Side-chain replacements in a minibinder against an acyl-CoA thioesterase

The starting design is a 78-residue minibinder that lays two of its strands against an acyl-CoA thioesterase from Actinomycetes. All structures and binding effects described here come from computation, not measurement.

Target sequence: MIEPVHVDHQHVVWADTDAGGRIHWSVVCRWAEAAEHTYLRTLGWQPEEARSFPRRSTRATYHRPLRFGQRFELRLGIERVGTSSVTFVWTVVSEGETCVSGRHTVVHIDGAGRPAPWPDHLRAGLAGGGRGAGSGAQARTGQGTSPE

Starting design: GHDPFIELILADRRVRVIVIDLNTGLSVVVNLPVEDEDDARVRVERDGDDVTVEVRFPKDGIFLTIRFEGNSITVELQ

Binder strand 7 pairs with a target strand, with backbone hydrogen bonds running from Ile73, Val75 and Leu77 to target Tyr62, Ala60 and Thr58, respectively. Binder strand 3, from Leu26 to Val30, lies against target Trp25, Tyr62 and the adjoining loops. From strand 2, Ile18 and Ile20 reach target Arg22. Every replacement is made in the binder, and each variant is built on, and compared with, the best design so far.

1. The first variant combines p.Ser27Thr and p.Val28Leu in strand 3, where Ser27 touches target Arg22 and Val28 rests against target Ile23, Trp25 and Tyr62. The predicted verdict is detrimental. Thr27 still meets Arg22, but Leu28 keeps only Tyr62, and binder Ile20 loses Arg22. Leucine may fit less well than valine, though either replacement could be responsible.

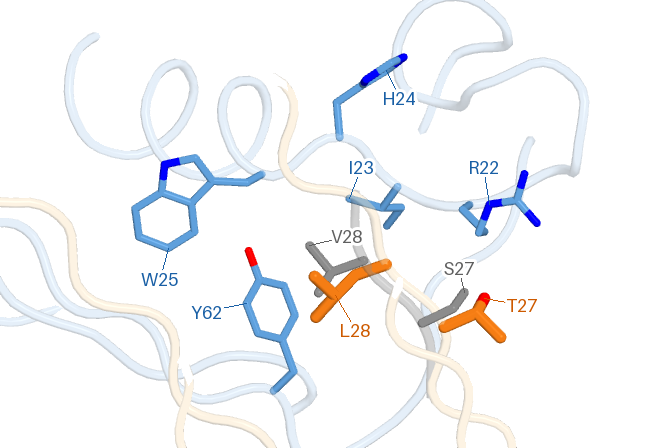
The replacements p.Ser27Thr and p.Val28Leu, with old side chains in gray, new ones in orange, and target Arg22, Ile23, His24, Trp25 and Tyr62 in blue. Throughout, dashed lines are the polar contacts of just the one model drawn; the description keeps to bonds found in a majority of the models.

2. Next come p.Leu26Phe and p.Val29Ala. Leu26 lies along target Tyr62 to Pro65, while Val29 touches target Asp18 and His24 and forms backbone hydrogen bonds with Ile23 and Trp25. When both are introduced, the modelled complex is much weaker. Phe26 keeps leucine's partners, but Ala29 retains only the Trp25 bond, and binder Ile20 leaves target Arg22. The loss of valine's bulk is a plausible cause.

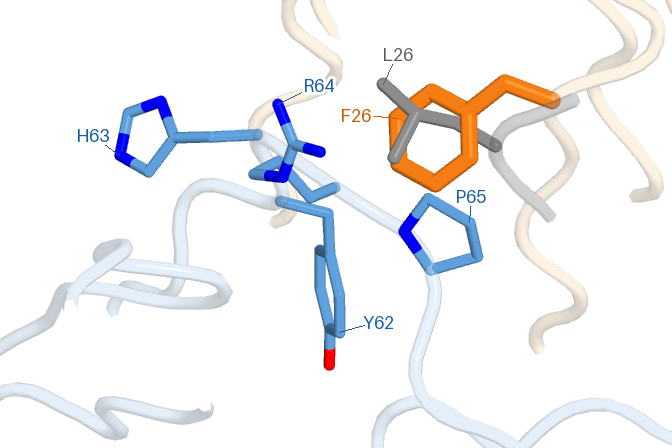
The p.Leu26Phe replacement beside target Tyr62, His63, Arg64 and Pro65.

3. This variant pairs p.Thr24Ser, at a loop position without lasting target contact, with p.Ser27Thr, next to target Arg22. For binding, the pair is predicted to be harmful. Ser24 grazes target Pro65, while binder Ile20, Val28 and Val29 lose target Arg22, Trp25 and Asp18, respectively. Both Thr27 variants lose the Ile20 contact, hinting that the added methyl group disturbs nearby packing.

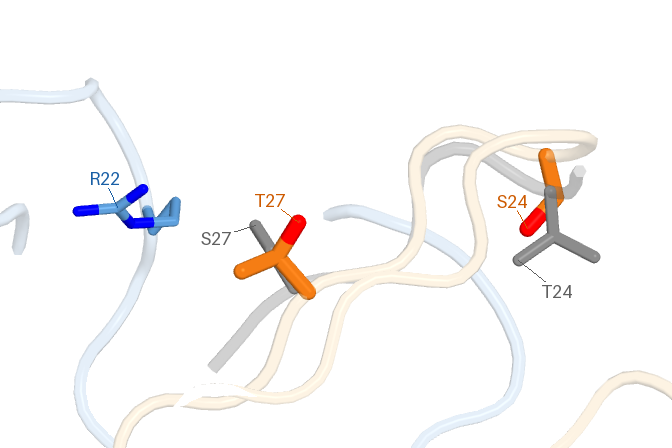
The p.Thr24Ser and p.Ser27Thr replacements, with target Arg22.

4. Here p.Ser27Arg accompanies p.Thr74Tyr. Ser27 adjoins target Arg22, and Thr74, in strand 7, touches target Arg59 and hydrogen-bonds to Thr61. On the prediction, I'd call this pair a heavy loser. The binder cannot be placed reliably, so its contacts are unknown. Repulsion between arginines and crowding by tyrosine are both possible.

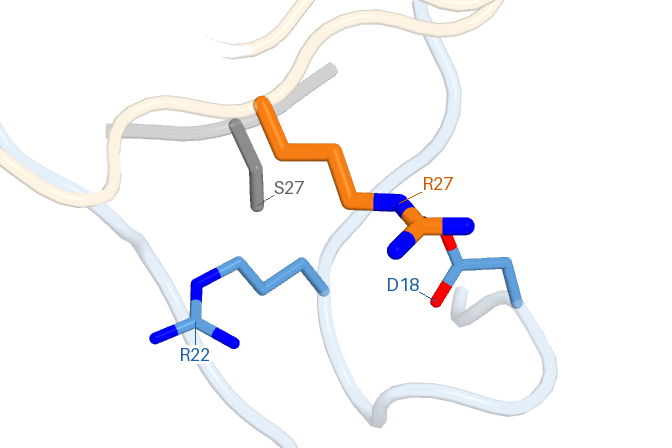
The p.Ser27Arg replacement, with target Asp18 and Arg22.

5. The replacements p.Ile18Val and p.Glu76Ser shorten side chains that lean on target Arg22 and Arg59, respectively. With both in place, computed binding is weaker than for the best design so far. Val18 keeps its partner, Ser76 hydrogen-bonds to Arg59, and binder Val29 trades target Asp18 for Arg22. The new bond may not make up for glutamate's charge and reach.

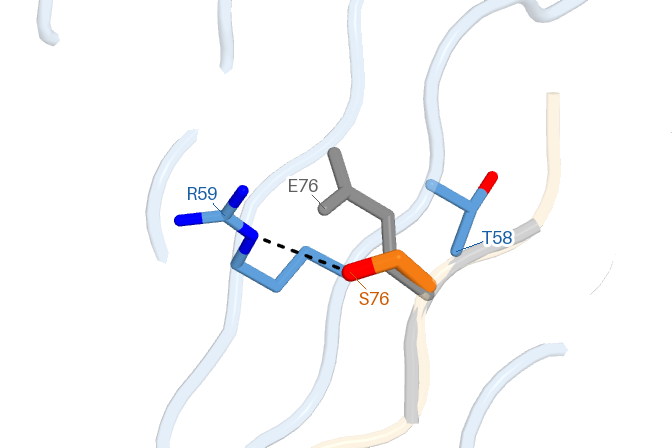
The p.Glu76Ser replacement beside target Thr58 and Arg59.

6. On its own, p.Glu76Asp shortens the strand 7 acid that lies against target Arg59. The computed effect is detrimental. Yet Asp76 keeps that contact and adds a salt bridge, and binder Val29 gains target Arg22. The contacts do not explain the result, although the longer glutamate may sit more comfortably along the arginine.

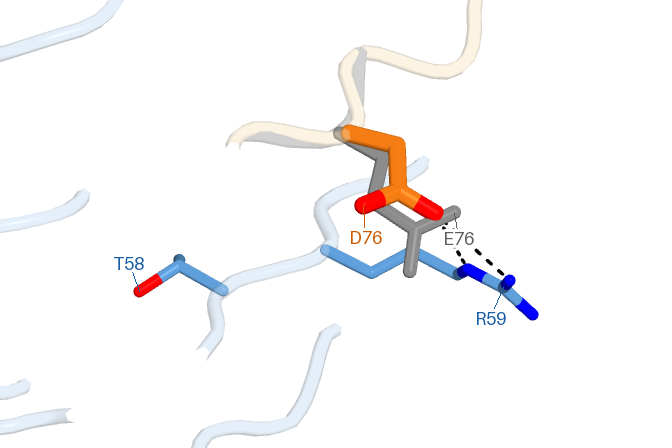
The p.Glu76Asp replacement beside target Thr58 and Arg59.

7. With p.Val75Phe, an aromatic ring replaces the strand 7 valine that touches target Trp25. The modelled complex is weaker. Phe75 retains Trp25 and the backbone bond to target Ala60, and also reaches Tyr62. Contacts alone would suggest a gain, so perhaps the ring is too bulky for this space.

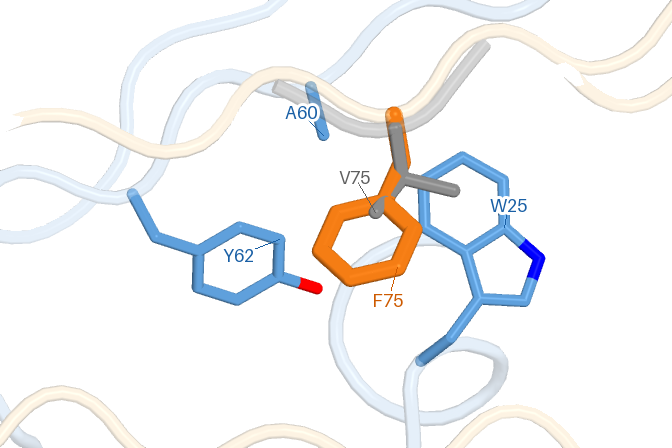
The p.Val75Phe replacement among target Trp25, Ala60 and Tyr62.

8. The pair p.Val28Ala and p.Val29Thr alters the valines that together cover target Asp18, Ile23, His24, Trp25 and Tyr62. It is predicted to be very harmful to binding. Ala28 touches only Tyr62, and Thr29 keeps only its backbone bond to Trp25. Smaller or more polar side chains probably cannot supply the nonpolar packing that valine offers here.

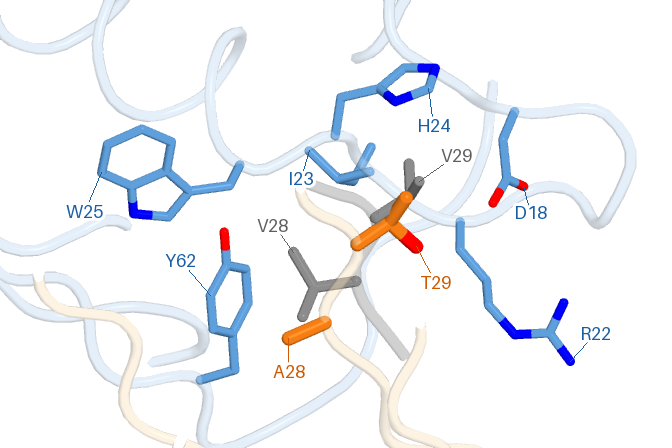
The p.Val28Ala and p.Val29Thr replacements, with target Asp18, Arg22 to Trp25, and Tyr62.

9. In strand 1, p.Pro4Arg replaces a proline that has no persistent contact with the target. I'd call it a predicted winner, and it is carried forward as the best design so far. Arg4 makes no lasting contact either, and binder Thr74 loses its packing against target Thr61, so the interface offers no explanation. Proline lacks a backbone amide hydrogen and suits strands poorly, so removing it may steady the binder's fold.

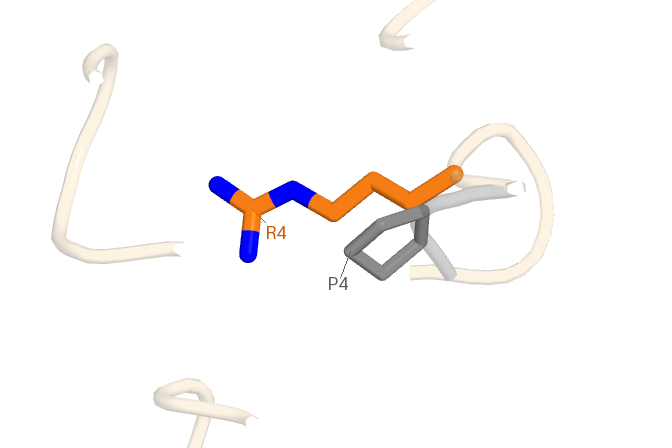
The p.Pro4Arg replacement, with no target residue near enough to draw.

10. Now p.Val75Phe is applied to the Arg4 design, at the valine next to target Trp25. Predicted binding is weaker than for the best design so far. The ring again adds target Tyr62, and binder Thr74 regains its packing with target Thr61. The same outcome in two backgrounds supports a local preference for the smaller side chain.

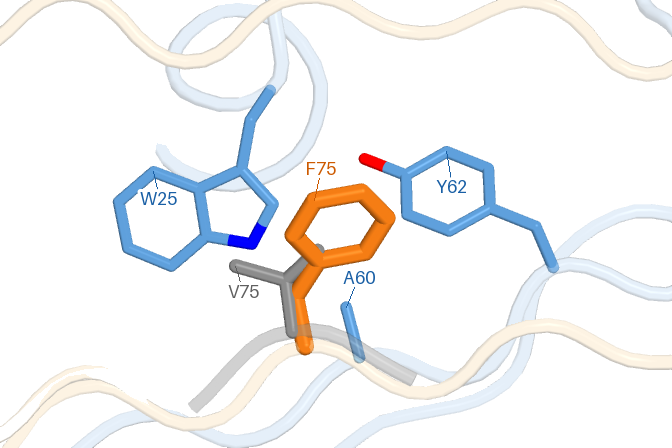
The p.Val75Phe replacement, with target Trp25, Ala60 and Tyr62.

11. The Arg4 design also receives p.Glu76Asp, at the glutamate resting on target Arg59. The computed verdict is detrimental. Asp76 once more touches Arg59 and forms a salt bridge, which suggests that side-chain length matters here as well as charge.

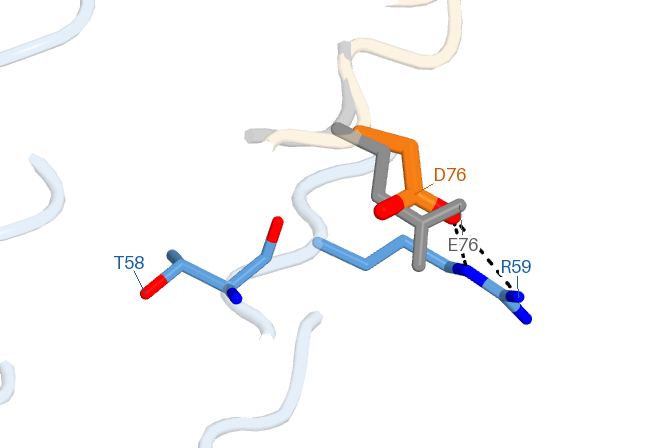
The p.Glu76Asp replacement, with target Thr58 and Arg59.

12. This variant joins p.Ser72Ala to p.Val75Phe in strand 7, where Ser72 hydrogen-bonds to target His63 and Val75 meets target Trp25. When they are introduced, the predicted complex is much weaker. Ala72 only brushes target Thr61, Tyr62 and His63, while Phe75 sits as before. The drop exceeds that for Phe75 alone, so the serine's hydrogen bond probably contributes to the interface.

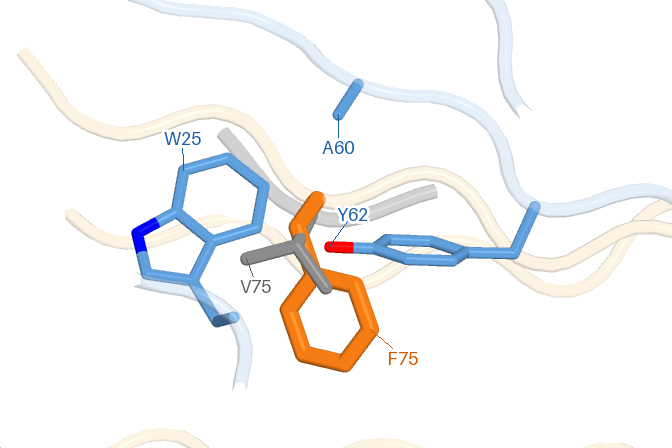
The p.Val75Phe replacement near target Trp25, Ala60 and Tyr62.

13. Here p.Ser72Ala comes with p.Glu76Asp, changing the partners of target His63 and Arg59. For binding, the combination is computed to be harmful. Ala72 has no hydroxyl to offer His63, and Asp76 forms its salt bridge. Because Asp76 alone is already unfavorable, alanine's share is unclear.

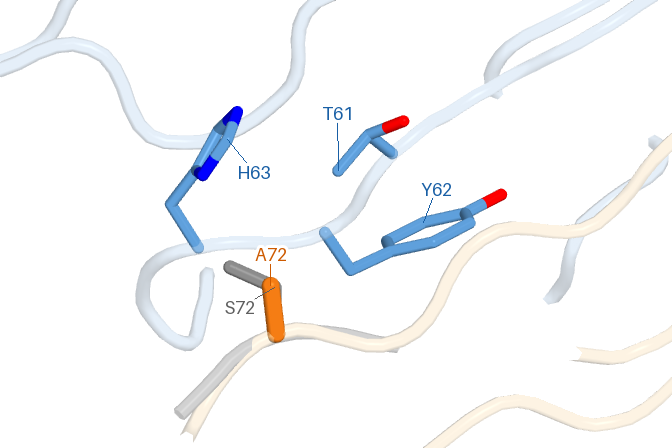
The p.Ser72Ala replacement beside target Thr61, Tyr62 and His63.

14. The next pair is p.Arg16Leu and p.Leu26Ile. Arg16, in strand 2, forms a salt bridge with target Asp18 while sitting near the positive Arg22, and Leu26 lines target Tyr62 to Pro65. I'd call the pair a predicted loser by a wide margin. No dependable arrangement of the complex emerges, so contacts cannot show which replacement matters.

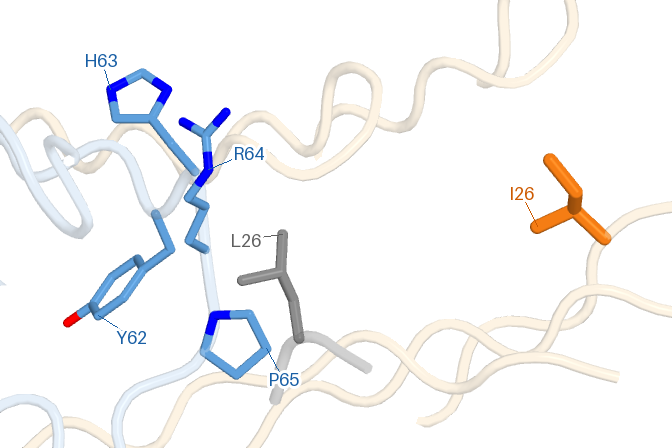
The p.Leu26Ile replacement laid onto the earlier design's pose, with target Tyr62 to Pro65.

15. Alone, p.Arg16Met removes the binder's charge near target Asp18 and Arg22. With it in place, expected binding is about the same as for the best design so far, and it is not kept. Met16 has no stable target contact. Losing an attraction and a repulsion together may roughly cancel out.

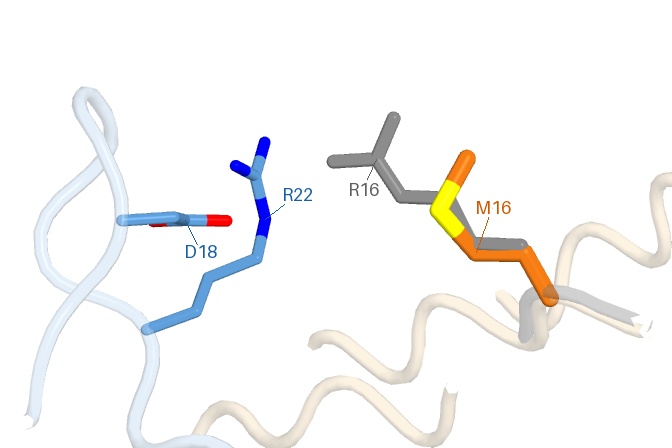
The p.Arg16Met replacement, with target Asp18 and Arg22.

16. The replacement p.Glu76Arg reverses the charge lying against target Arg59. The predicted verdict is strongly detrimental. Arg76 still touches Arg59, bringing two positive groups together. Their repulsion probably outweighs the packing that binder Thr74 and Val75 gain with target Thr61 and Tyr62.

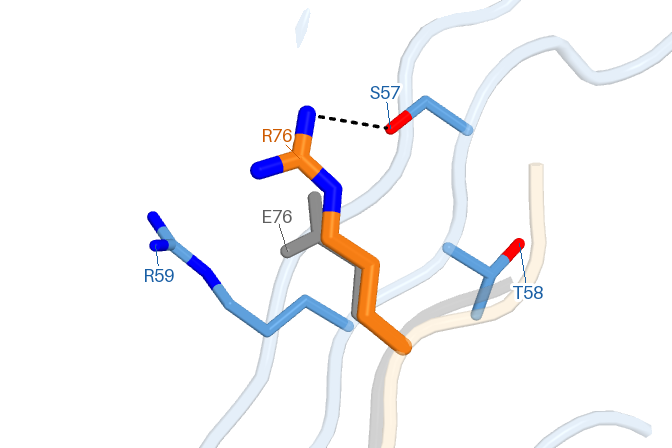
The p.Glu76Arg replacement beside target Ser57, Thr58 and Arg59.

17. This variant combines p.Leu26Ile, at the leucine along target Tyr62 to Pro65, with p.Val44Arg, at a strand 4 position lacking regular target contact. When both are introduced, the modelled complex is tighter, and both are kept. Ile26 has leucine's partners, Arg44 makes no lasting contact, and binder Arg67 now lies near the similarly charged target Arg59. These contacts do not explain the gain, and neither replacement can take sole credit. Isoleucine is evidently tolerated here, which casts suspicion on Leu16, or that particular pairing, in variant 14.

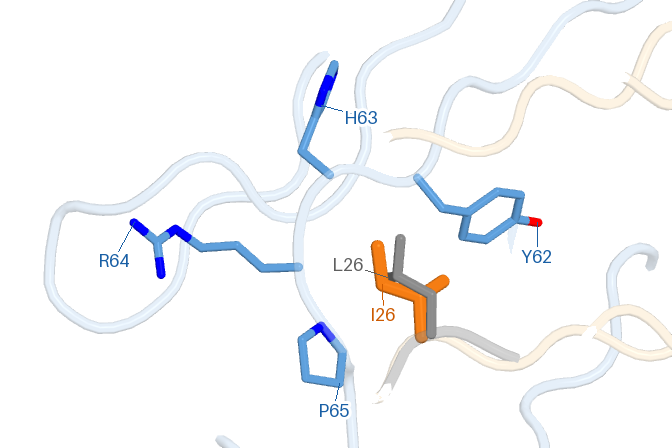
The p.Leu26Ile replacement beside target Tyr62, His63, Arg64 and Pro65.

The best design overall carries p.Pro4Arg, p.Leu26Ile and p.Val44Arg. It is predicted to bind far better than the starting design, and its interface is modelled with confidence.

Final design: GHDRFIELILADRRVRVIVIDLNTGISVVVNLPVEDEDDARVRRERDGDDVTVEVRFPKDGIFLTIRFEGNSITVELQ

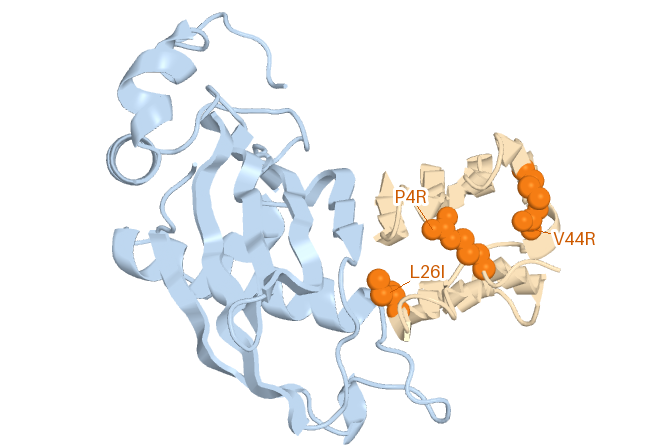
The whole final complex, with the target in pale blue, the binder in pale orange, and side chains that differ from the start as orange spheres.

Against this target, the predictions favor a binder whose strand 7 pairs its backbone with target Thr58, Ala60 and Tyr62. Along that strand they favor a compact Val75 against target Trp25, a long, acidic Glu76 beside target Arg59, and probably small hydroxyl side chains at 72 and 74 for target His63 and Thr61. In strand 3, where the evidence comes from paired replacements, they favor a branched aliphatic residue at 26 along target Tyr62 to Pro65, a small serine at 27 beside target Arg22, and valines at 28 and 29 around target His24 and Trp25.

The predictions argue against phenylalanine at binder position 75, a shorter or especially a positive side chain at 76, enlarging Ser27, and disturbing Val28 and Val29. An added contact or salt bridge is no guarantee of improvement. What they favor is keeping this interface nearly intact, with changes outside it, such as arginine for proline at position 4, still able to help.